Sequence variants of a minibinder against phosphoribosylformylglycinamidine synthase

An exposed strand edge beside a hydrophobic patch poses two chemical problems: a binder has to satisfy backbone hydrogen bonds, and it has to cover nonpolar side chains bordered by charged ones. Phosphoribosylformylglycinamidine synthase from Eubacteriales presented such a site to a 71-residue minibinder. All structures and effects on binding described here were computed, not measured.

Target sequence: MKKSIDFFYRVAKEAGFAEDEYGNPSDCYLKIGFNLKKPVSAEKIEAEREKTKDDALKAAAEFLNIDVSLLSIVSEEEYLTETEKDLQN

Starting binder sequence: MDKVFLKVREYIDEDGDNVILYDVTIRNEKGEERTIKVEYKAKGAKLVVEEIEPEEAKDFVLRVFKAEDDD

A model of the two together, with the target as the first chain:
């Protein structure tokens, strides 16, 4: 049973949210978690995520005040891989 | 109408990456509260993120929780 619906996104470097050590634009990653009134099954979470993903993407872009084309939906695995250094090997 | 509360936290994680967290809480007229947590991370880079307006976060929360609110 899960208590949140999580969405994972990649924010394109053109949005200007991150810069590397040389000052060049860099991609960054975004996790948005929504708390639930009560725990639900992973199957229901998956179905709800699929149902709302397009609306959630648009709302996230508005929340960030960027063009929606600058957001890409990514998997939880990609999010963790790109945001945690010690997962490789 | 609904009230929106924004709490912002910024820190450096154990890998040295910059992390910004937003806690957005929306309280409706009945006193019910819903929270979203927004986490930004950039591996090997620093975050340069503009301030987020609470009302824009409200729209996001309401869209998602509307899909759940079927009781």
């Amino acid at each position: 049973m899960k208590k949140s619906i999580d969405f994972f996104y990649r924010v394109a470097k053109e949005a200007g949210f991150a810069e590397d050590e040389y000052g060049n634009p860099s991609d960054c990653y975004l996790k948005i978690g929504f708390n639930l009134k009560k725990p639900v099954s992973a199957e229901k979470i998956e179905a709800e995520r699929e149902k709302t993903k397009d609306d959630a993407l648009k709302a996230a872009a508005e929340f960030l005040n960027i063009d929606v084309s600058l957001l890409s939906i990514v998997s939880e695995e990609e999010y963790l891989t790109e945001t945690e250094k010690d997962l490789q090997n | 109408m609904d009230k929106v509360f924004l709490k912002v936290r910024e820190y450096i994680d154990e890998d040295g990456d910059n992390v910004i967290l937003y806690d957005v809480t929306i309280r409706n007229e009945k006193g019910e509260e819903r929270t979203i947590k927004v986490e930004y991370k950039a591996k090997g880079a620093k975050l340069v993120v503009e301030e987020i307006e609470p009302e824009e976060a409200k729209d996001f929360v309401l869209r998602v929780f509307k899909a759940e609110d079927d009781d």

In the starting model, the binder's third strand paired with the target strand from Tyr29 to Asn35, while its helix lay across target Ile32, Phe34 and Phe63. Each binder mutant was compared with the baseline, the best design up to that point.

(1) T35Y, in the third strand, was expected to reduce affinity sharply. Binder Thr35 had hydrogen-bonded through its backbone to target Asn35, whereas the mutant could not be placed reliably. A small, β-branched residue may have suited this end of the pairing better than a bulky ring.

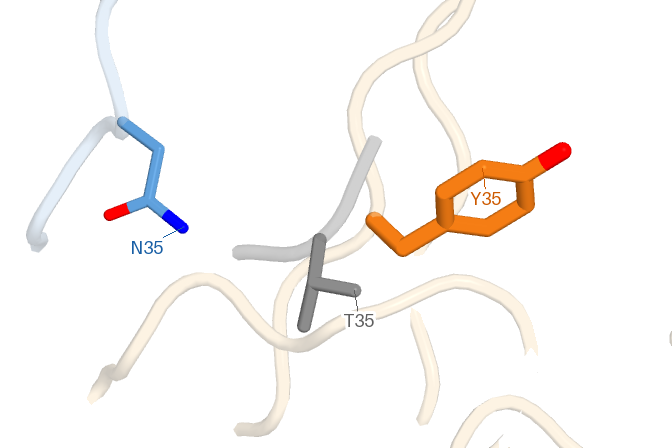
T35Y beside target Asn35, with the old side chain in gray, the new one in orange and the target in blue. In every panel, a dashed line is a polar contact in that particular model; the description keeps to bonds found in a majority of the models.

(2) D13G, in the first strand, left predicted affinity essentially unchanged. Neither residue made lasting contact with the target, and losses elsewhere, including binder Ala42 against target Cys28, carried no evident cost.

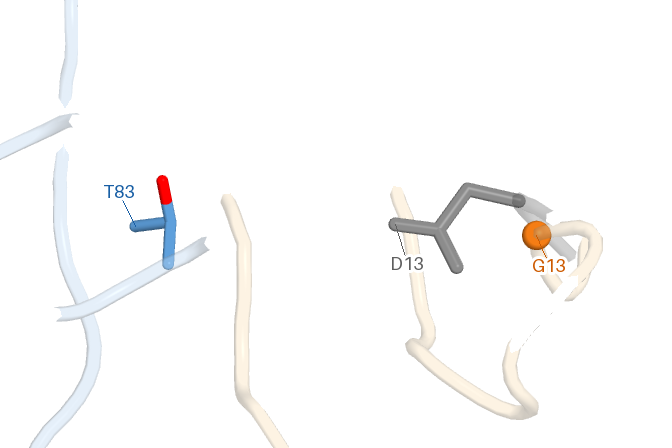
D13G with target Thr83.

(3) Together, E39D in the third strand and L47K in the following loop were expected to reduce affinity greatly. Binder Glu39 had paired with the backbone of target Lys31 and hydrogen-bonded to target Tyr79, while binder Leu47 had rested against target Cys28. The mutant gave no dependable binding geometry. Aspartate may have been too short, or lysine too polar, but the effects could not be separated.

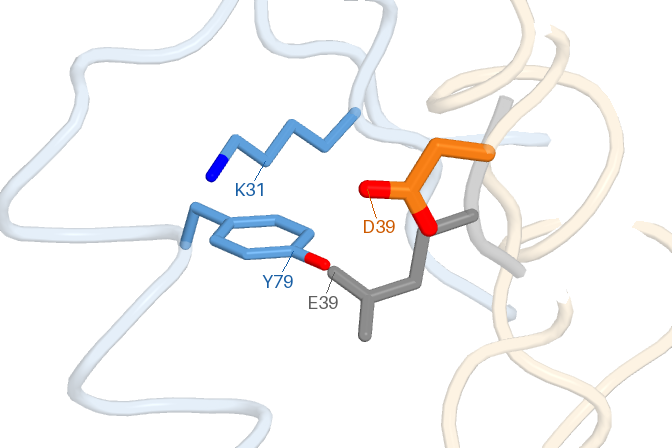
E39D with target Lys31 and Tyr79, the mutant superimposed on the earlier design's pose.

(4) Little change in affinity was predicted for R34N, in the third strand. Binder Arg34 had lain against target Lys37 despite their like charges, and asparagine only grazed it. Relief of repulsion may have been offset by lost contacts here and nearby.

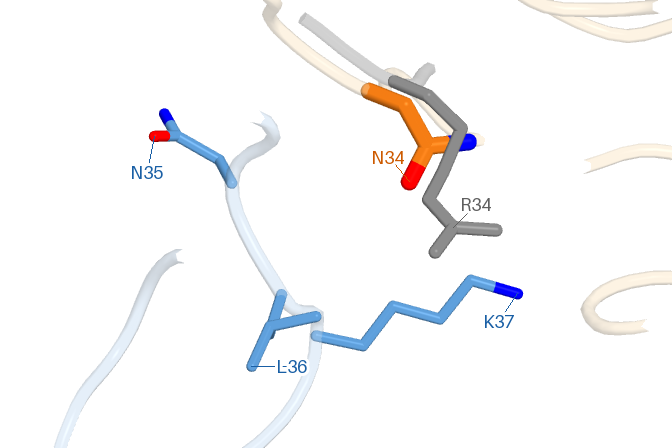
R34N with target Asn35, Leu36 and Lys37.

(5) The helix edit V64L was expected to leave affinity about the same. Leucine kept valine's contact with target Phe34 and also reached target Ala56, so the larger side chain fitted without clear benefit.

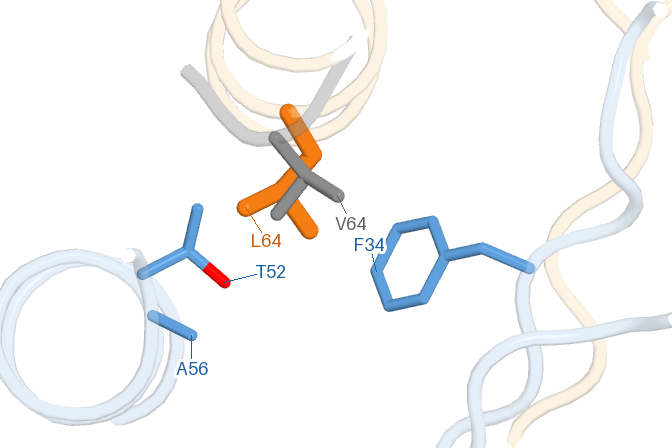
V64L with target Phe34, Thr52 and Ala56.

(6) D17N, in the second strand, was expected to enhance affinity, and this mutant became the baseline. Aspartate had only brushed target Thr83 and Lys85, whereas asparagine settled against Thr83 and hydrogen-bonded to its backbone. Unlike a carboxylate, an amide can donate a hydrogen bond, and losing a negative charge may also have helped beside this acid-rich stretch of the target.

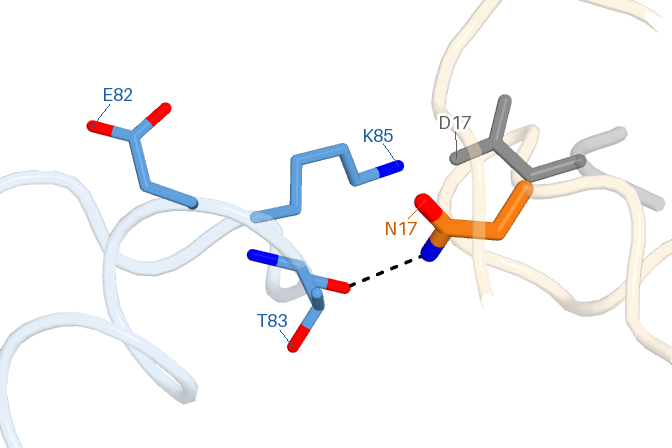
D17N with target Glu82, Thr83 and Lys85.

(7) A45L, in the loop after the third strand, was expected to reduce affinity. Leucine pressed against target Ala18, Glu19, Asp20 and Ser26, which alanine had scarcely reached. Contacts along the binder helix also shifted, with its Phe60 leaving target Phe63. Covering a largely polar, acidic loop with hydrocarbon may have cost more in lost hydration than it returned in packing.

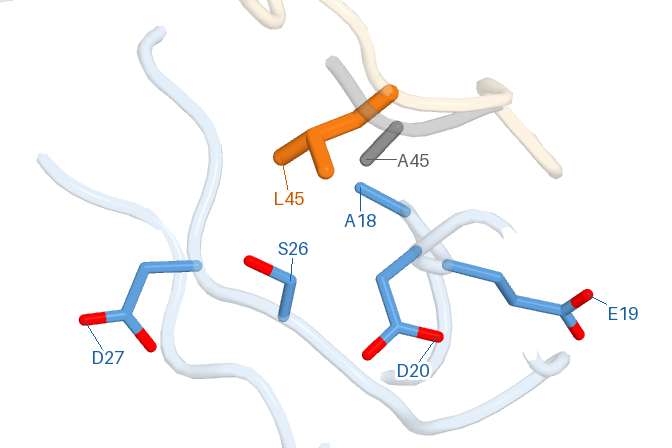
A45L with target Ala18, Glu19, Asp20, Ser26 and Asp27.

(8) Predicted affinity held steady with E68Q, near the end of the helix. Glutamate had rested on target Ile5, while glutamine made only glancing contact with target Ile5, Glu48 and Thr52. Removing the charge alone appeared to offer little.

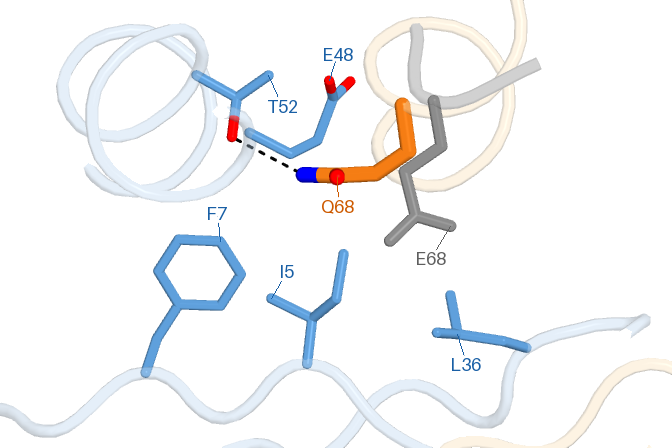
E68Q with target Ile5, Phe7, Leu36, Glu48 and Thr52.

(9) D15E, in the loop between the first two strands, had no appreciable effect on expected affinity. Both acids lay against target Glu84, and the extra methylene found no new partner.

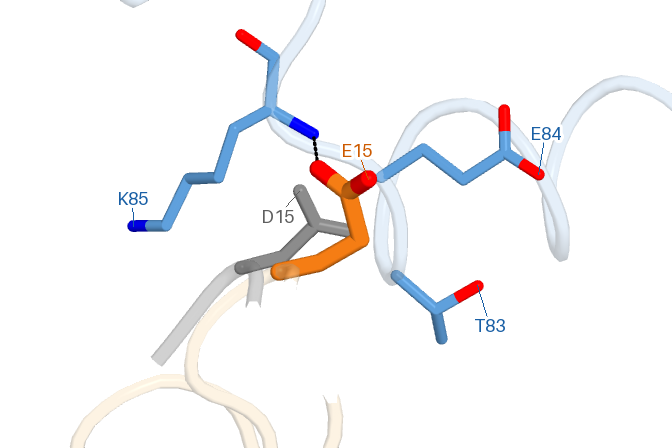
D15E with target Thr83, Glu84 and Lys85.

(10) The charge reversal E68R, in the helix, was expected neither to enhance nor to reduce affinity. Packing against target Ile5 gave way to marginal contacts with target Ile5, Leu36, Glu48 and Thr52. Arginine formed no salt bridge with that nearby glutamate, which may explain the lack of benefit.

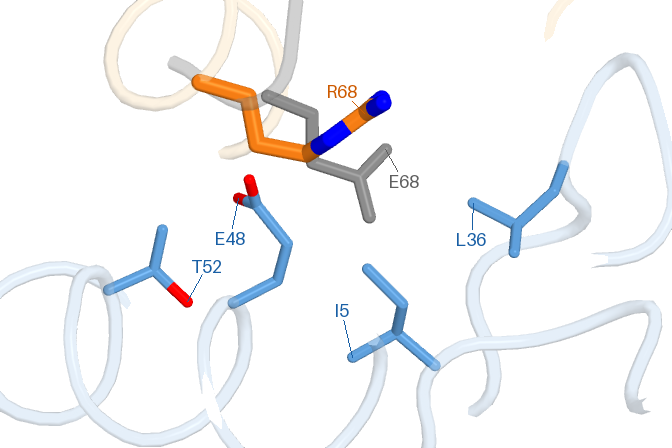
E68R with target Ile5, Leu36, Glu48 and Thr52.

(11) With the loop edit E14Y, modelled affinity stayed close to the baseline. Neither glutamate nor the aromatic ring engaged the target consistently.

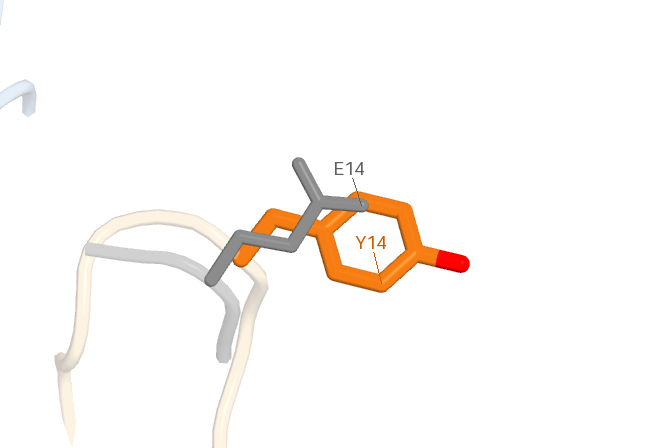
E14Y, with no target residue near enough to be drawn.

(12) A67I, in the helix, made little difference to predicted affinity. Alanine had skimmed target Glu48, and isoleucine packed against both it and target Ile5. Meanwhile, target Phe63 lost binder Phe60 and gained binder Ala57, an exchange that may have cancelled the local gain.

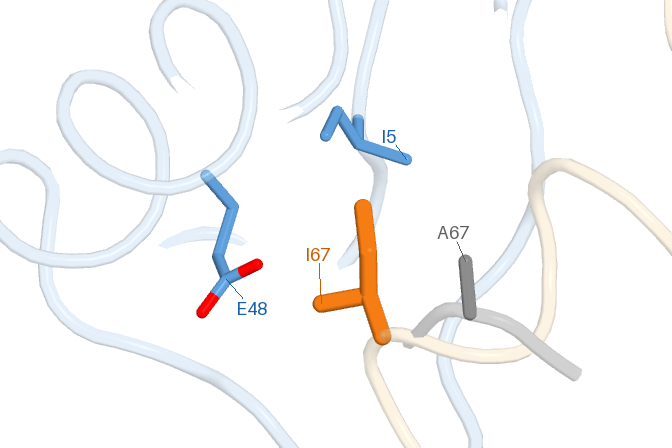
A67I with target Ile5 and Glu48, the old binder superimposed on the new pose.

(13) The third-strand pair I36A and V38I was expected to enhance affinity, and both edits were carried forward. Their partners were unchanged: binder residue 36 met target Phe34, and binder residue 38 met target Ile32 and Phe63. Binder Thr35 gained a hydrogen bond to target Asn35. Redistributing bulk may have seated the strand better, although neither edit could be credited alone.

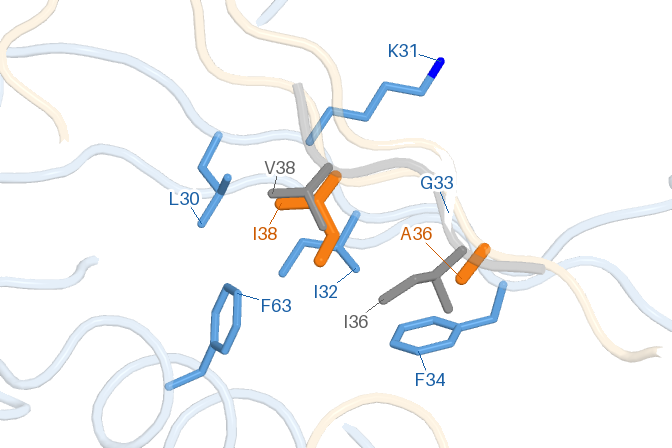
I36A and V38I with target Leu30 to Phe34 and Phe63.

(14) E68I, in the helix, was expected to enhance affinity and entered the baseline. Glutamate had by then only loose contact with target Ile5, Leu36 and Glu48, whereas isoleucine packed against target Ile5, Phe34 and Glu48. Because glutamine and arginine had made no difference on the previous baseline, nonpolar packing was a likelier cause than removal of the negative charge.

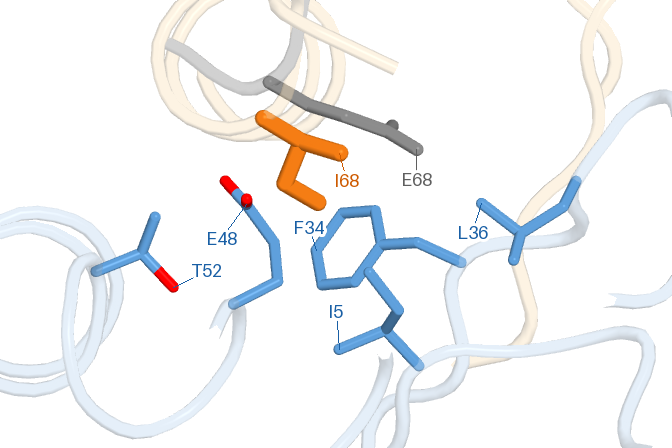
E68I with target Ile5, Phe34, Leu36, Glu48 and Thr52.

(15) The loop edit L47I was predicted to be neutral for affinity. Isoleucine gave up leucine's contact with target Cys28 and lightly touched target Phe17 and Ala18. Binder Tyr40 took up contact with that cysteine, perhaps compensating.

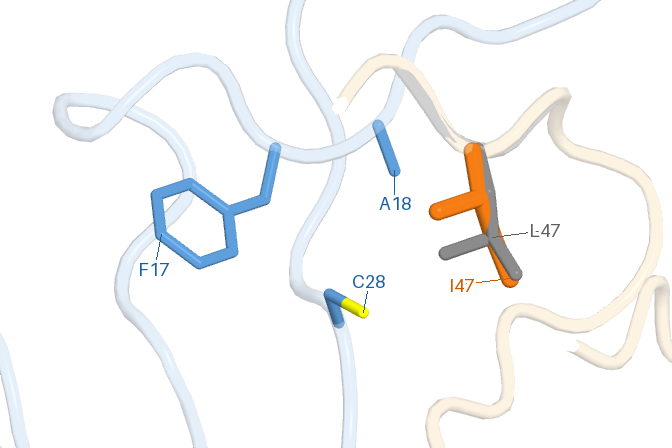
L47I with target Phe17, Ala18 and Cys28.

(16) D70K, in the C-terminal tail, left expected affinity much as it was. Aspartate had been at the fringe of target Glu48 and Lys51, and lysine found no stable partner, suggesting that charge mattered little here.

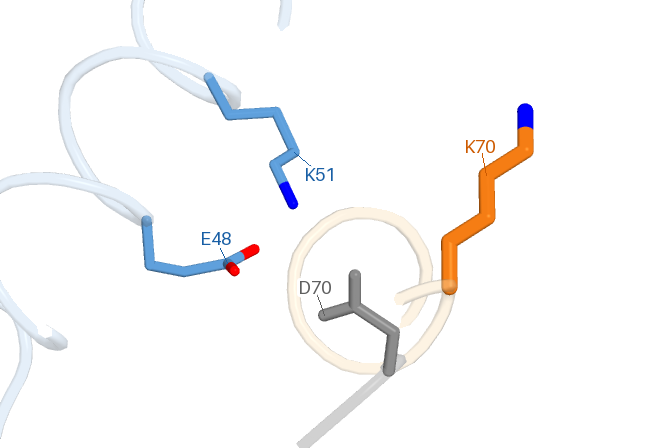
D70K with target Glu48 and Lys51.

(17) A67I, made again on the current baseline, was expected to enhance affinity and was retained. Alanine had hardly reached target Glu48, Lys51 and Thr52, while isoleucine lay against Thr52 and Asp55 of the target helix. Binder Ile68 also gained contacts with target Phe7 and Thr52. The contrast with mutant 12 suggested that the intervening edits, perhaps the adjacent E68I, had positioned this side chain more usefully.

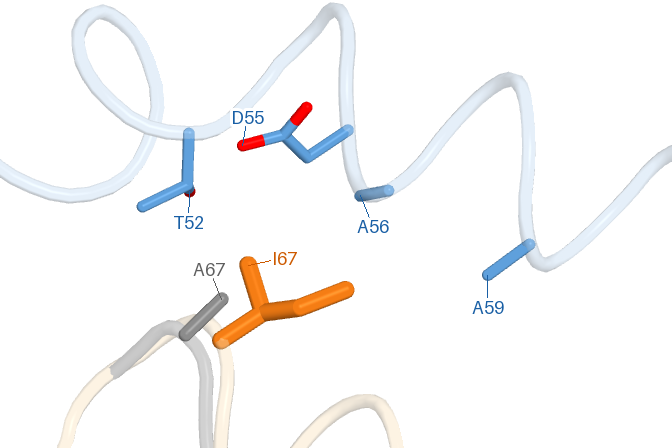
A67I with target Thr52, Asp55, Ala56 and Ala59.

(18) For the helix edit R63E, no clear change in affinity was predicted. Contact with target Ala59 persisted, but a salt bridge to target Glu62 became a close pairing of like charges. The contacts did not explain why this was tolerated.

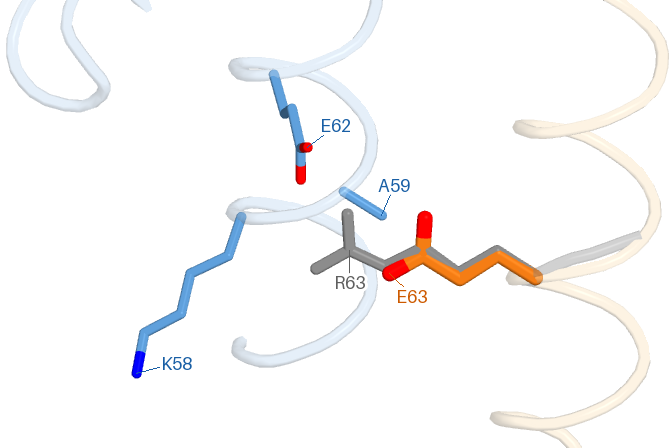
R63E with target Lys58, Ala59 and Glu62.

(19) D71Q, at the C-terminus, was expected to leave affinity about level. A backbone hydrogen bond to target Lys37 was exchanged for packing against target Glu48 and Thr52. Any gain may have been offset as binder Ile68 lost target Phe7 and Thr52, and binder Arg34 lost target Lys37.

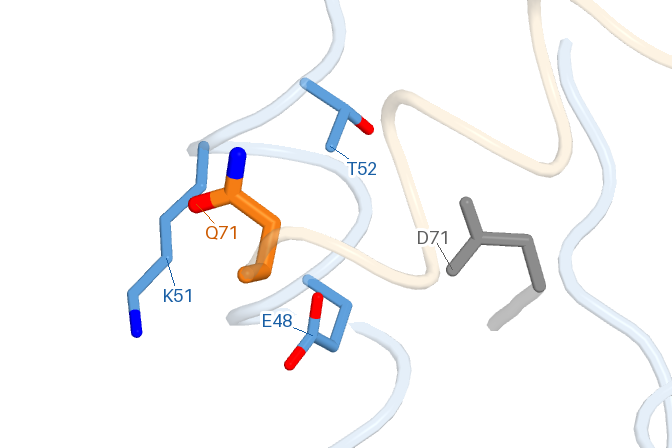
D71Q with target Glu48, Lys51 and Thr52, the old binder superimposed on the new pose.

The best design was mutant 17, which carried D17N, I36A, V38I, A67I and E68I. Together, these edits were expected to enhance affinity greatly over the starting binder, and the interface was modelled with confidence.

Final binder sequence: MDKVFLKVREYIDEDGNNVILYDVTIRNEKGEERTAKIEYKAKGAKLVVEEIEPEEAKDFVLRVFKIIDDD

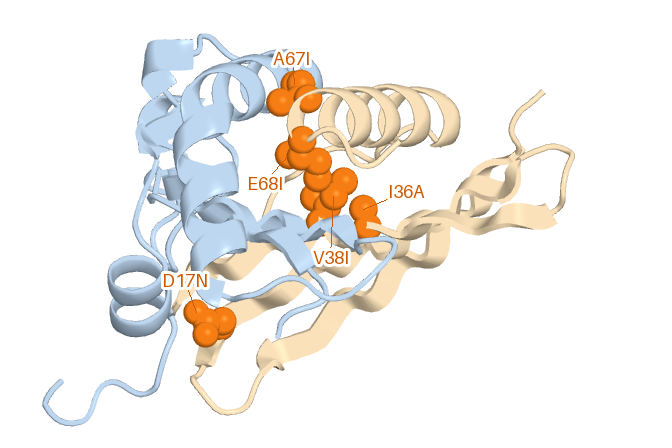
The final complex, with the target in pale blue, the binder in pale orange and side chains that differ from the start as orange spheres.

Overall, the predictions favored a binder whose residues 35, 37, 39 and 41 paired through the backbone with target Asn35, Gly33, Lys31 and Tyr29, and whose residues 46 and 48 did likewise with target Glu19 and Phe17. Binder Ile38, Tyr40, Phe60 and Phe65 covered the adjoining hydrophobic surface, although these aromatic residues were never varied. The preferred binder side chains were threonine at 35, a small residue at 36 combined with isoleucine at 38, and a neutral amide at 17 for the backbone of target Thr83. In the helix, branched hydrocarbon was favored at 68, facing target Ile5 and Phe7, and, with the other edits present, at 67, facing target Thr52 and Asp55.

The predictions argued against tyrosine at binder position 35, leucine at 45 beside the target's acidic loop, and the combination of aspartate at 39 with lysine at 47. Changing the charge at binder positions 13, 14, 34, 63, 70 or 71 offered little, and added contact did not by itself ensure higher predicted affinity.